# Single-residue replacements in a nanobody against CusF

The binder covered a patch of β-strands and adjoining loops, rich in methionine and proline, on CusF, a copper and silver efflux protein from Pseudomonadota. All structures and binding effects described here were computed, and none was measured.

Target sequence: MKKVMMFFVACALTATSAMADEHDAMTEGELRKIDQAGQRVTLRHGPIDNLKMPPMTMVFRVQDASDLEGLTAGDKVRFHAEEENGSYVVTELEKAD

Starting nanobody sequence: QLQLVESGGGLVQPGGSLRLSCEASGFTFSDVNTGWYRQAPGKQRELVAFIYREGSTYYADSVKGRFTISRDNAKNTVYLQMNSLRPEDTAIYYCATVDDIESGRDPAYQYWGKGTPVTVSS

Predicted starting complex, target first:
């Protein structure tokens, strides 16, 4: 009767899904214009890695109007943007420095 | 027809300087964002420096203080002055352009030159 030798290669199947929450990569920018009533900002930004965007100036919708409080045109900011149905939305926005 | 022609690359010793030029035809640089990317062997292309349409500049951290981008609208040319060059600056340098997105709906449209090689080596 032959004995079964079970080698666990289960360590090779470690499902350590690193659910590290870095999907909110931040982009550097300068606030060019605030449209508080329309909840939009104009940002001159560096590359946006999650959207594969080069440096440019563009208009974004702002998800949370409270993020605009205390900001003025000319401020250096850090932000996160997403694409939503062919539009671009700022989901996080904070003053840099 | 849109064309971007880079020049000024070459071989230089560490600590040396080079000035890259990018001449455009078929459009005016003051209408677009323009800049430089570089690609080292076996690496992905990376941003180096950009000049925005309105004239402001952006630099990658790795080149701040050593590289300067400038634009000469009369010659329709963008320059990259590279000082204090290091072996890790060795790459093919590409000129590129992109339009601003006013409505947030149009995809960014990038145009690229053919590249100019820069080698920093003793």
């Amino acid at each position: 009767m032959k004995k079964v030798m079970m080698f666990f290669v289960a360590c090779a199947l470690t499902a350590t899904s690193a659910m590290a929450d870095e999907h909110d990569a931040m982009t550097e920018g300068e606030l060019r214009k605030i449209d508080q009533a329309g909840q939009r900002v104009t940002l001159r930004h560096g590359p946006i890695d999650n959207l594969k965007m080069p440096p440019m100036t563009m208009v974004f919708r702002v998800q949370d109007a409270s993020d605009l409080e205390g900001l003025t045109a000319g401020d250096k900011v850090r932000f996160h943007a997403e694409e939503e149905n062919g539009s671009y939305v700022v989901t996080e926005l904070e003053k840099a420095d | 027809q849109l064309q971007l022609v880079e020049s000024g690359g070459g071989l230089v010793q560490p600590g040396g300087s080079l000035r890259l030029s990018c001449e455009a035809s078929g459009f005016t640089f003051s209408d677009v964002n323009t800049g430089w990317y570089r690609q080292a062997p076996g690496k992905q292309r990376e941003l180096v420096a950009f000049i925005y349409r309105e004239g402001s500049t952006y630099y990658a951290d790795s080149v701040k203080g050593r590289f300067t981008i400038s634009r000469d609208n009369a010659k329709n040319t963008v320059y990259l002055q590279m000082n204090s060059l290091r072996p890790e600056d060795t790459a093919i340098y590409y000129c590129a352009t992109v339009d601003d997105i006013e409505s947030g709906r149009d995809p960014a449209y990038q145009y690229w030159g053919k590249g100019t090689p820069v080698t920093v080596s003793s």

Numbering is sequential along each chain and follows no antibody scheme. In the starting model, the binder's second complementarity-determining region (CDR2) lay against target Arg44 to Pro47, Pro55 and Met56. CDR1 reached target Met56, and CDR3 ran along the target from Pro54 to Val59. Each design carried one replacement and was compared with its parent, the best design up to that point.

(1) Asp100→Ser shortened a CDR3 residue that rested against target Thr57 and hydrogen-bonded to its backbone. The replacement was predicted to make a looser binder than the parent. No reliable pose emerged, but serine may have lacked the reach or charge to stand in for the carboxylate.

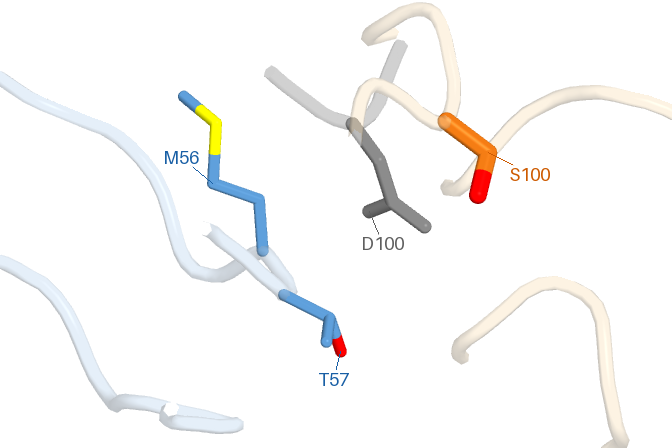
Asp100→Ser beside target Met56 and Thr57, with the old side chain in gray, the new one in orange and target residues in blue. Here and below, any dashes link polar atoms that lie close in one sampled model; a bond that most other predictions lack is treated as absent in the text.

(2) Asp100→Tyr put an aromatic ring at the same contact with target Thr57. When evaluated, it hurt predicted binding severely. The complex could not be modelled with confidence. The ring plausibly added crowding to the loss of aspartate's hydrogen bond.

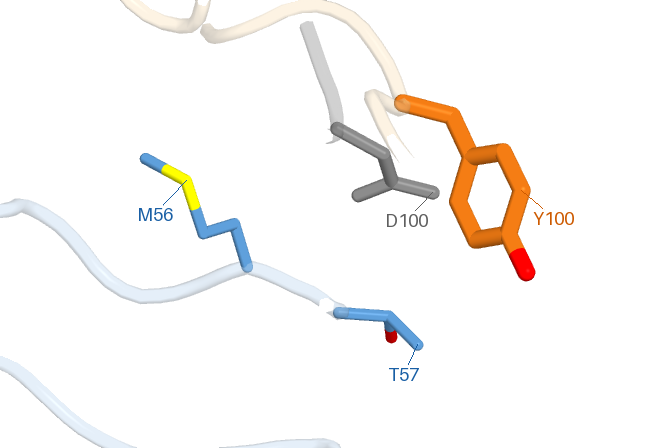
Asp100→Tyr beside target Met56 and Thr57.

(3) Glu102→Asp removed one methylene from a CDR3 residue that only grazed target Val59. Computed affinity went down. The binder's placement was uncertain, and so marginal a contact did not explain the loss.

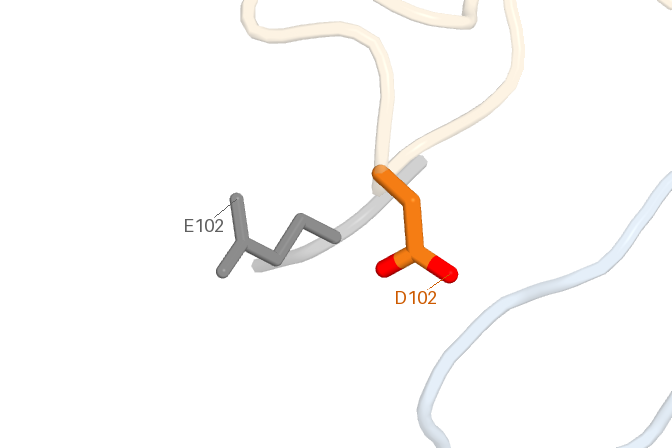
Glu102→Asp laid onto the parent's pose, with no target residue near enough to draw.

(4) Asn33→Phe replaced a small polar CDR1 residue lying against target Met56. The replacement reduced predicted affinity and left no dependable pose. Aromatic rings often pair well with methionine, but this position may have offered too little room.

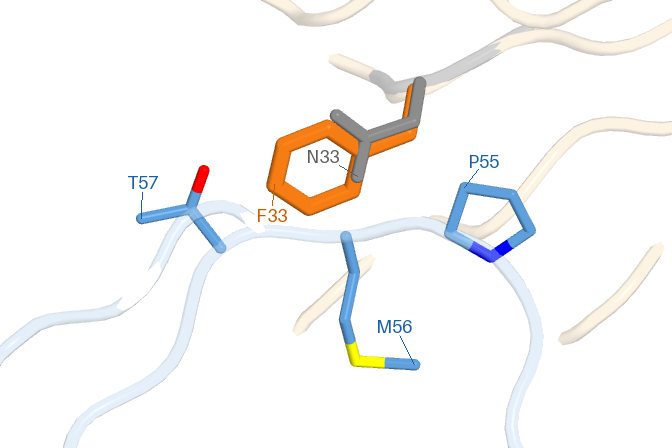
Asn33→Phe laid onto the parent's pose, near target Pro55, Met56 and Thr57.

(5) Asp100→Leu exchanged the carboxylate at target Thr57 for a similarly branched hydrocarbon. With leucine, the binder was expected to hold the target less firmly. Its contacts could not be assigned, but the result suggested that shape without hydrogen bonding was insufficient here.

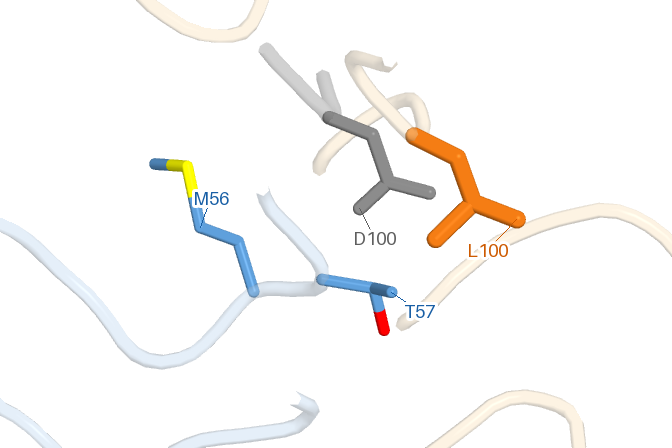
Asp100→Leu beside target Met56 and Thr57.

(6) Tyr52→Asp removed a CDR2 side chain that contacted target Arg44, His45, Pro55 and Met56 and hydrogen-bonded to the His45 backbone. The prediction was a looser binder, with no settled pose. A negative charge near the arginine apparently could not compensate for the ring's reach and broad packing.

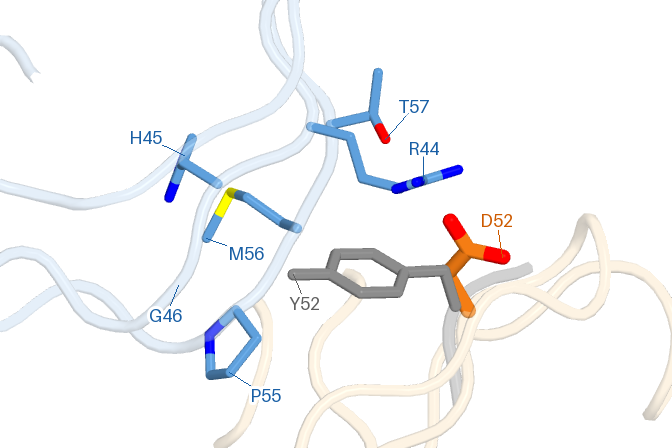
Tyr52→Asp laid onto the parent's pose, near target Arg44, His45, Pro55 and Met56.

(7) Asp100→Met placed a flexible, nonpolar chain where aspartate had bonded to the backbone of target Thr57. In the calculation, this hurt binding. No trustworthy pose was obtained, though methionine, like leucine, presumably could not supply the polar contact.

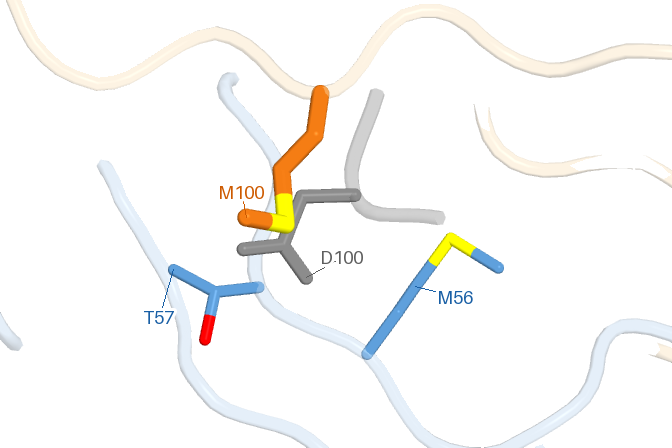
Asp100→Met beside target Met56 and Thr57.

(8) Gly104→Met added a side chain where CDR3 lightly brushed target Val59, Gly86, Ser87 and Tyr88. Predicted affinity fell sharply, and the new contacts remained undefined. Glycine permits tight turns and close approaches, either of which the loop may have needed.

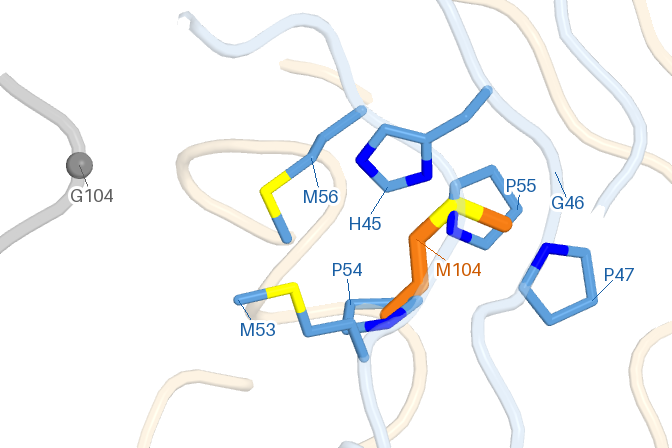
Gly104→Met laid onto the parent's pose, with target His45 to Pro47 and Met53 to Met56.

(9) Gly104→Leu put a branched side chain at the same lightly contacting position. It greatly reduced computed affinity, again without a reliable pose. The agreement with methionine pointed to a need for glycine's small size or backbone freedom.

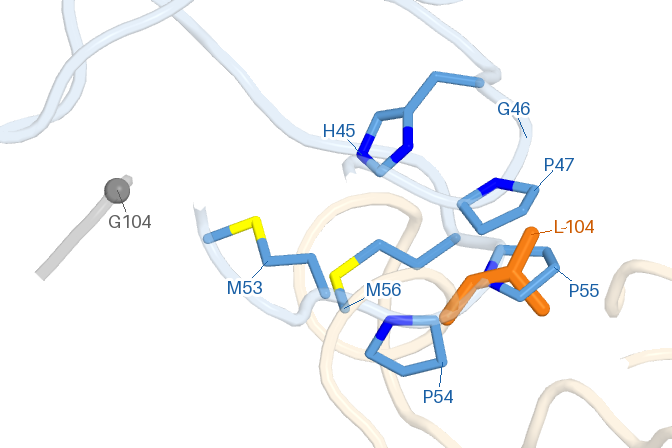
Gly104→Leu laid onto the parent's pose, with target His45 to Pro47 and Met53 to Met56.

(10) Ile101→Pro altered a CDR3 residue that lay against target Met56 and Met58 and formed backbone-to-backbone hydrogen bonds with Thr57 and Val59. With proline, the binder was predicted to hold the target far less firmly, and it could not be placed with confidence. Proline has no amide hydrogen and constrains the main chain, so it probably disrupted this strand-like pairing.

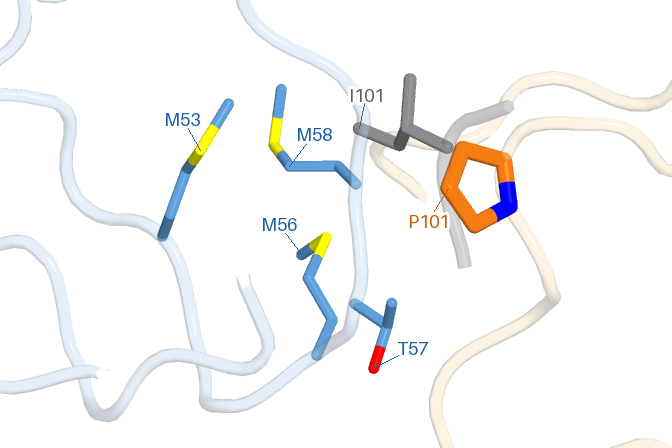
Ile101→Pro laid onto the parent's pose, near target Met53, Met56, Thr57 and Met58.

(11) Ile101→Asp introduced a charge where isoleucine had touched the two target methionines. This was predicted to make a tighter binder, and the design became the parent. Asp101 kept the backbone bonds to target Thr57 and Val59 but lost the methionine packing, and binder Asn33 lost its contact with target Met56. The backbone pairing thus seemed to matter more than a hydrophobic side chain, although the contacts did not explain the gain.

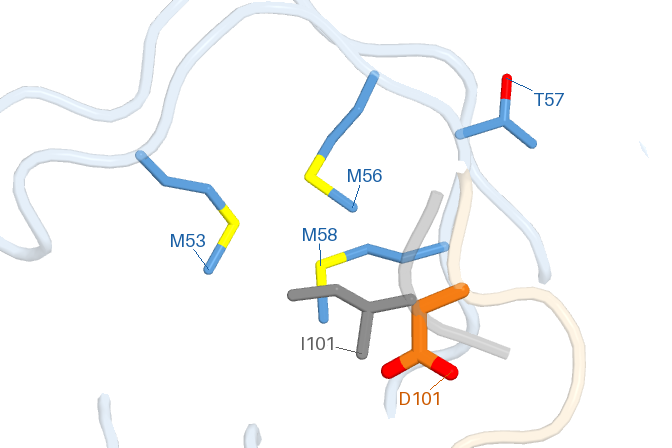
Ile101→Asp near target Met53, Met56, Thr57 and Met58.

(12) Tyr52→Trp enlarged the ring seated among target Arg44, His45, Pro55 and Met56. On evaluation, it hurt predicted binding badly, and no credible pose was found. The indole probably fitted poorly and could not reproduce tyrosine's hydrogen bond to the His45 backbone.

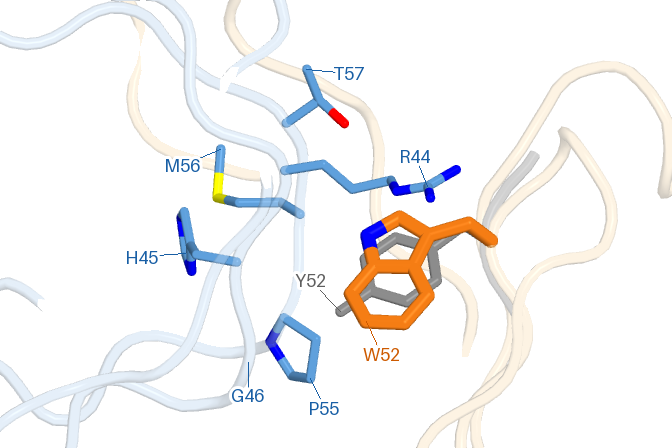
Tyr52→Trp near target Arg44, His45, Pro55 and Met56.

(13) Glu54→Asp shortened a CDR2 residue that, in this parent, formed salt bridges with target Arg32 and Arg44. Computed affinity stayed about level, and the parent was retained. Asp54 bridged only to Arg44, while binder Asn33 and Phe50 picked up contacts with target Met56 and Pro54, respectively. Either the Arg32 bridge contributed little or the added packing may have offset its loss.

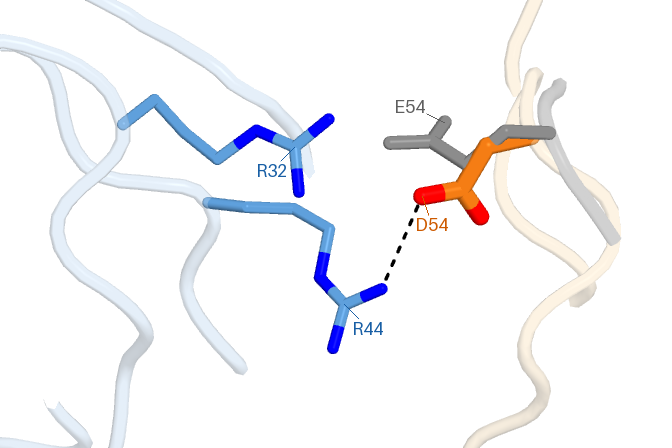
Glu54→Asp near target Arg32 and Arg44, with the parent laid onto the new pose.

(14) Tyr52→Asn put a small amide in place of the side chain spanning target Arg44, His45, Pro55 and Met56. The replacement strongly reduced predicted affinity and left the pose in doubt. Together with aspartate and tryptophan, it suggested that the site favored tyrosine's particular combination of ring size and hydroxyl position.

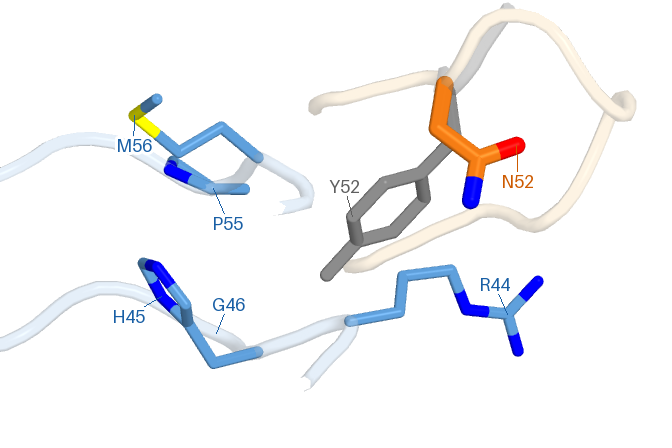
Tyr52→Asn laid onto the parent's pose, near target Arg44, His45, Pro55 and Met56.

(15) Tyr58→Phe removed the hydroxyl from a CDR2 ring resting on target Gly46, Pro47 and Pro55. The modelled binder held the target about as firmly, and the replacement was not carried forward. Phe58 kept the same partners, implying that the ring did the work. The contacts of binder Asn33 with target Met56 and binder Phe50 with target Pro54 appeared here too.

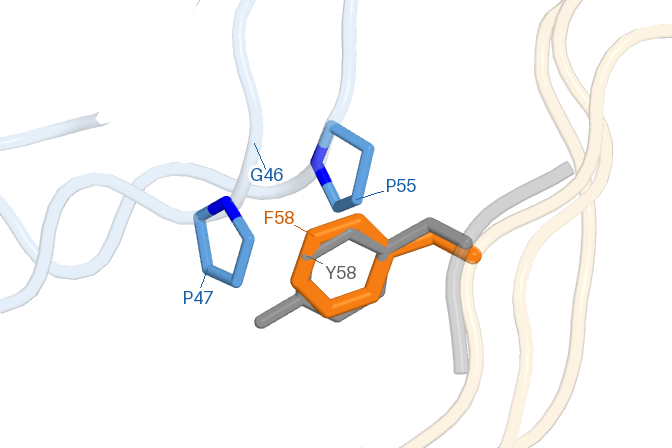
Tyr58→Phe beside target Gly46, Pro47 and Pro55.

(16) Ala108→Pro changed a CDR3 residue that touched target Met56. The prediction was a tighter binder, which became the parent. Pro108 contacted target Met53, Met56, Met58 and Tyr88, while binder Asn33, Phe50 and Asp101 gained packing against target Met56, Pro54 and Met58, respectively. The ring probably filled this hydrophobic patch better than a methyl group and may also have stiffened the loop.

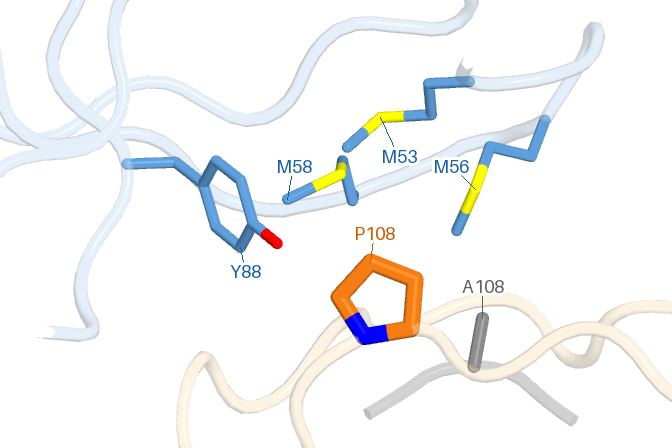
Ala108→Pro near target Met53, Met56, Met58 and Tyr88.

(17) Phe50→Trp enlarged a CDR2 ring lying over target Pro54 and Pro55. It neither helped nor hurt predicted binding appreciably, so phenylalanine was kept. Trp50 covered both prolines and added a hydrogen bond to the Pro55 backbone, whose benefit may have been cancelled by the cost of removing water from the bonding groups.

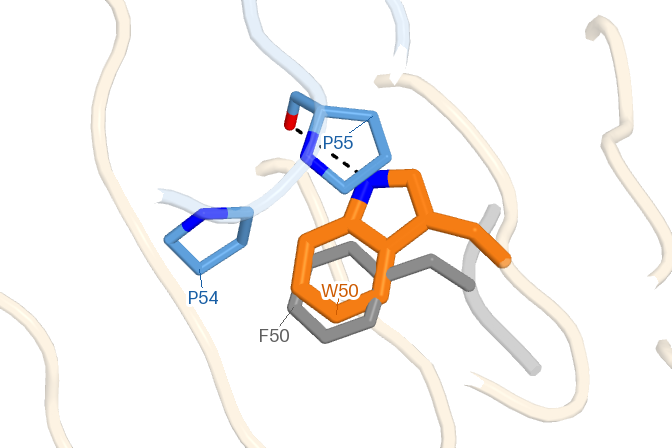
Phe50→Trp beside target Pro54 and Pro55.

(18) Asp99→Tyr replaced a CDR3 carboxylate that had only glancing contact with target Met56. Predicted affinity went up, and the replacement was kept. Tyr99 made equally little contact, so the interface did not account for the gain. An effect on the loop's shape or charge remained possible.

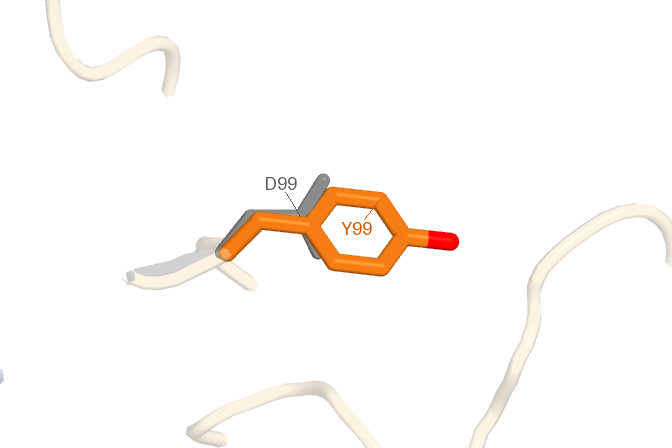
Asp99→Tyr, with no target residue near enough to draw.

The best design overall combined Ile101→Asp, Ala108→Pro and Asp99→Tyr, all in CDR3. It was predicted to bind far better than the starting nanobody, and its interface was modelled with confidence.

Final sequence: QLQLVESGGGLVQPGGSLRLSCEASGFTFSDVNTGWYRQAPGKQRELVAFIYREGSTYYADSVKGRFTISRDNAKNTVYLQMNSLRPEDTAIYYCATVYDDESGRDPPYQYWGKGTPVTVSS

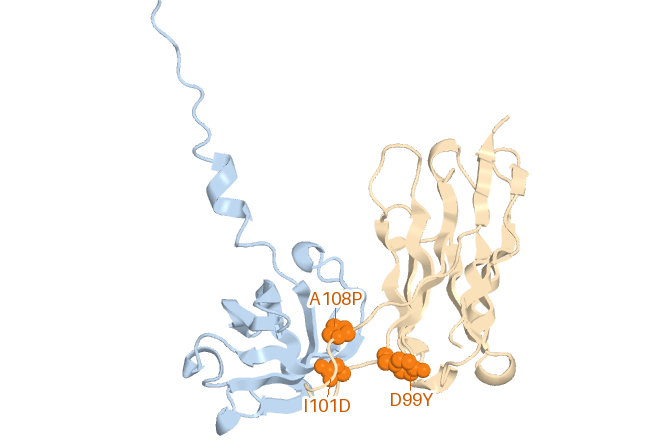
The final complex, with the target in pale blue, the binder in pale orange and side chains that differ from the start as orange spheres.

Taken together, the predictions favored a CDR3 that hydrogen-bonded to the target backbone at Thr57 and Val59, with aspartate at binder positions 100 and 101. They also favored a compact proline at 108 against target Met56, Met58 and Tyr88, and a small Asn33 beside target Met56. Binder Tyr99, Glu102 and Gly104 were preferred despite scant contact.

In CDR2, the predictions favored tyrosine at 52 for its packing and its bond to target His45. They accepted either acidic residue at 54 opposite target Arg44, and either tested aromatic ring at 50 and 58 over the target's prolines. Binder Leu47, Val98 and Gln110 also met those prolines, and Ser56 bonded to target Arg44, but these positions were not varied. The changes to avoid, by prediction, were proline at 101, bulk at 33 or 104, a shorter acid at 102, and the loss of Asp100 or Tyr52.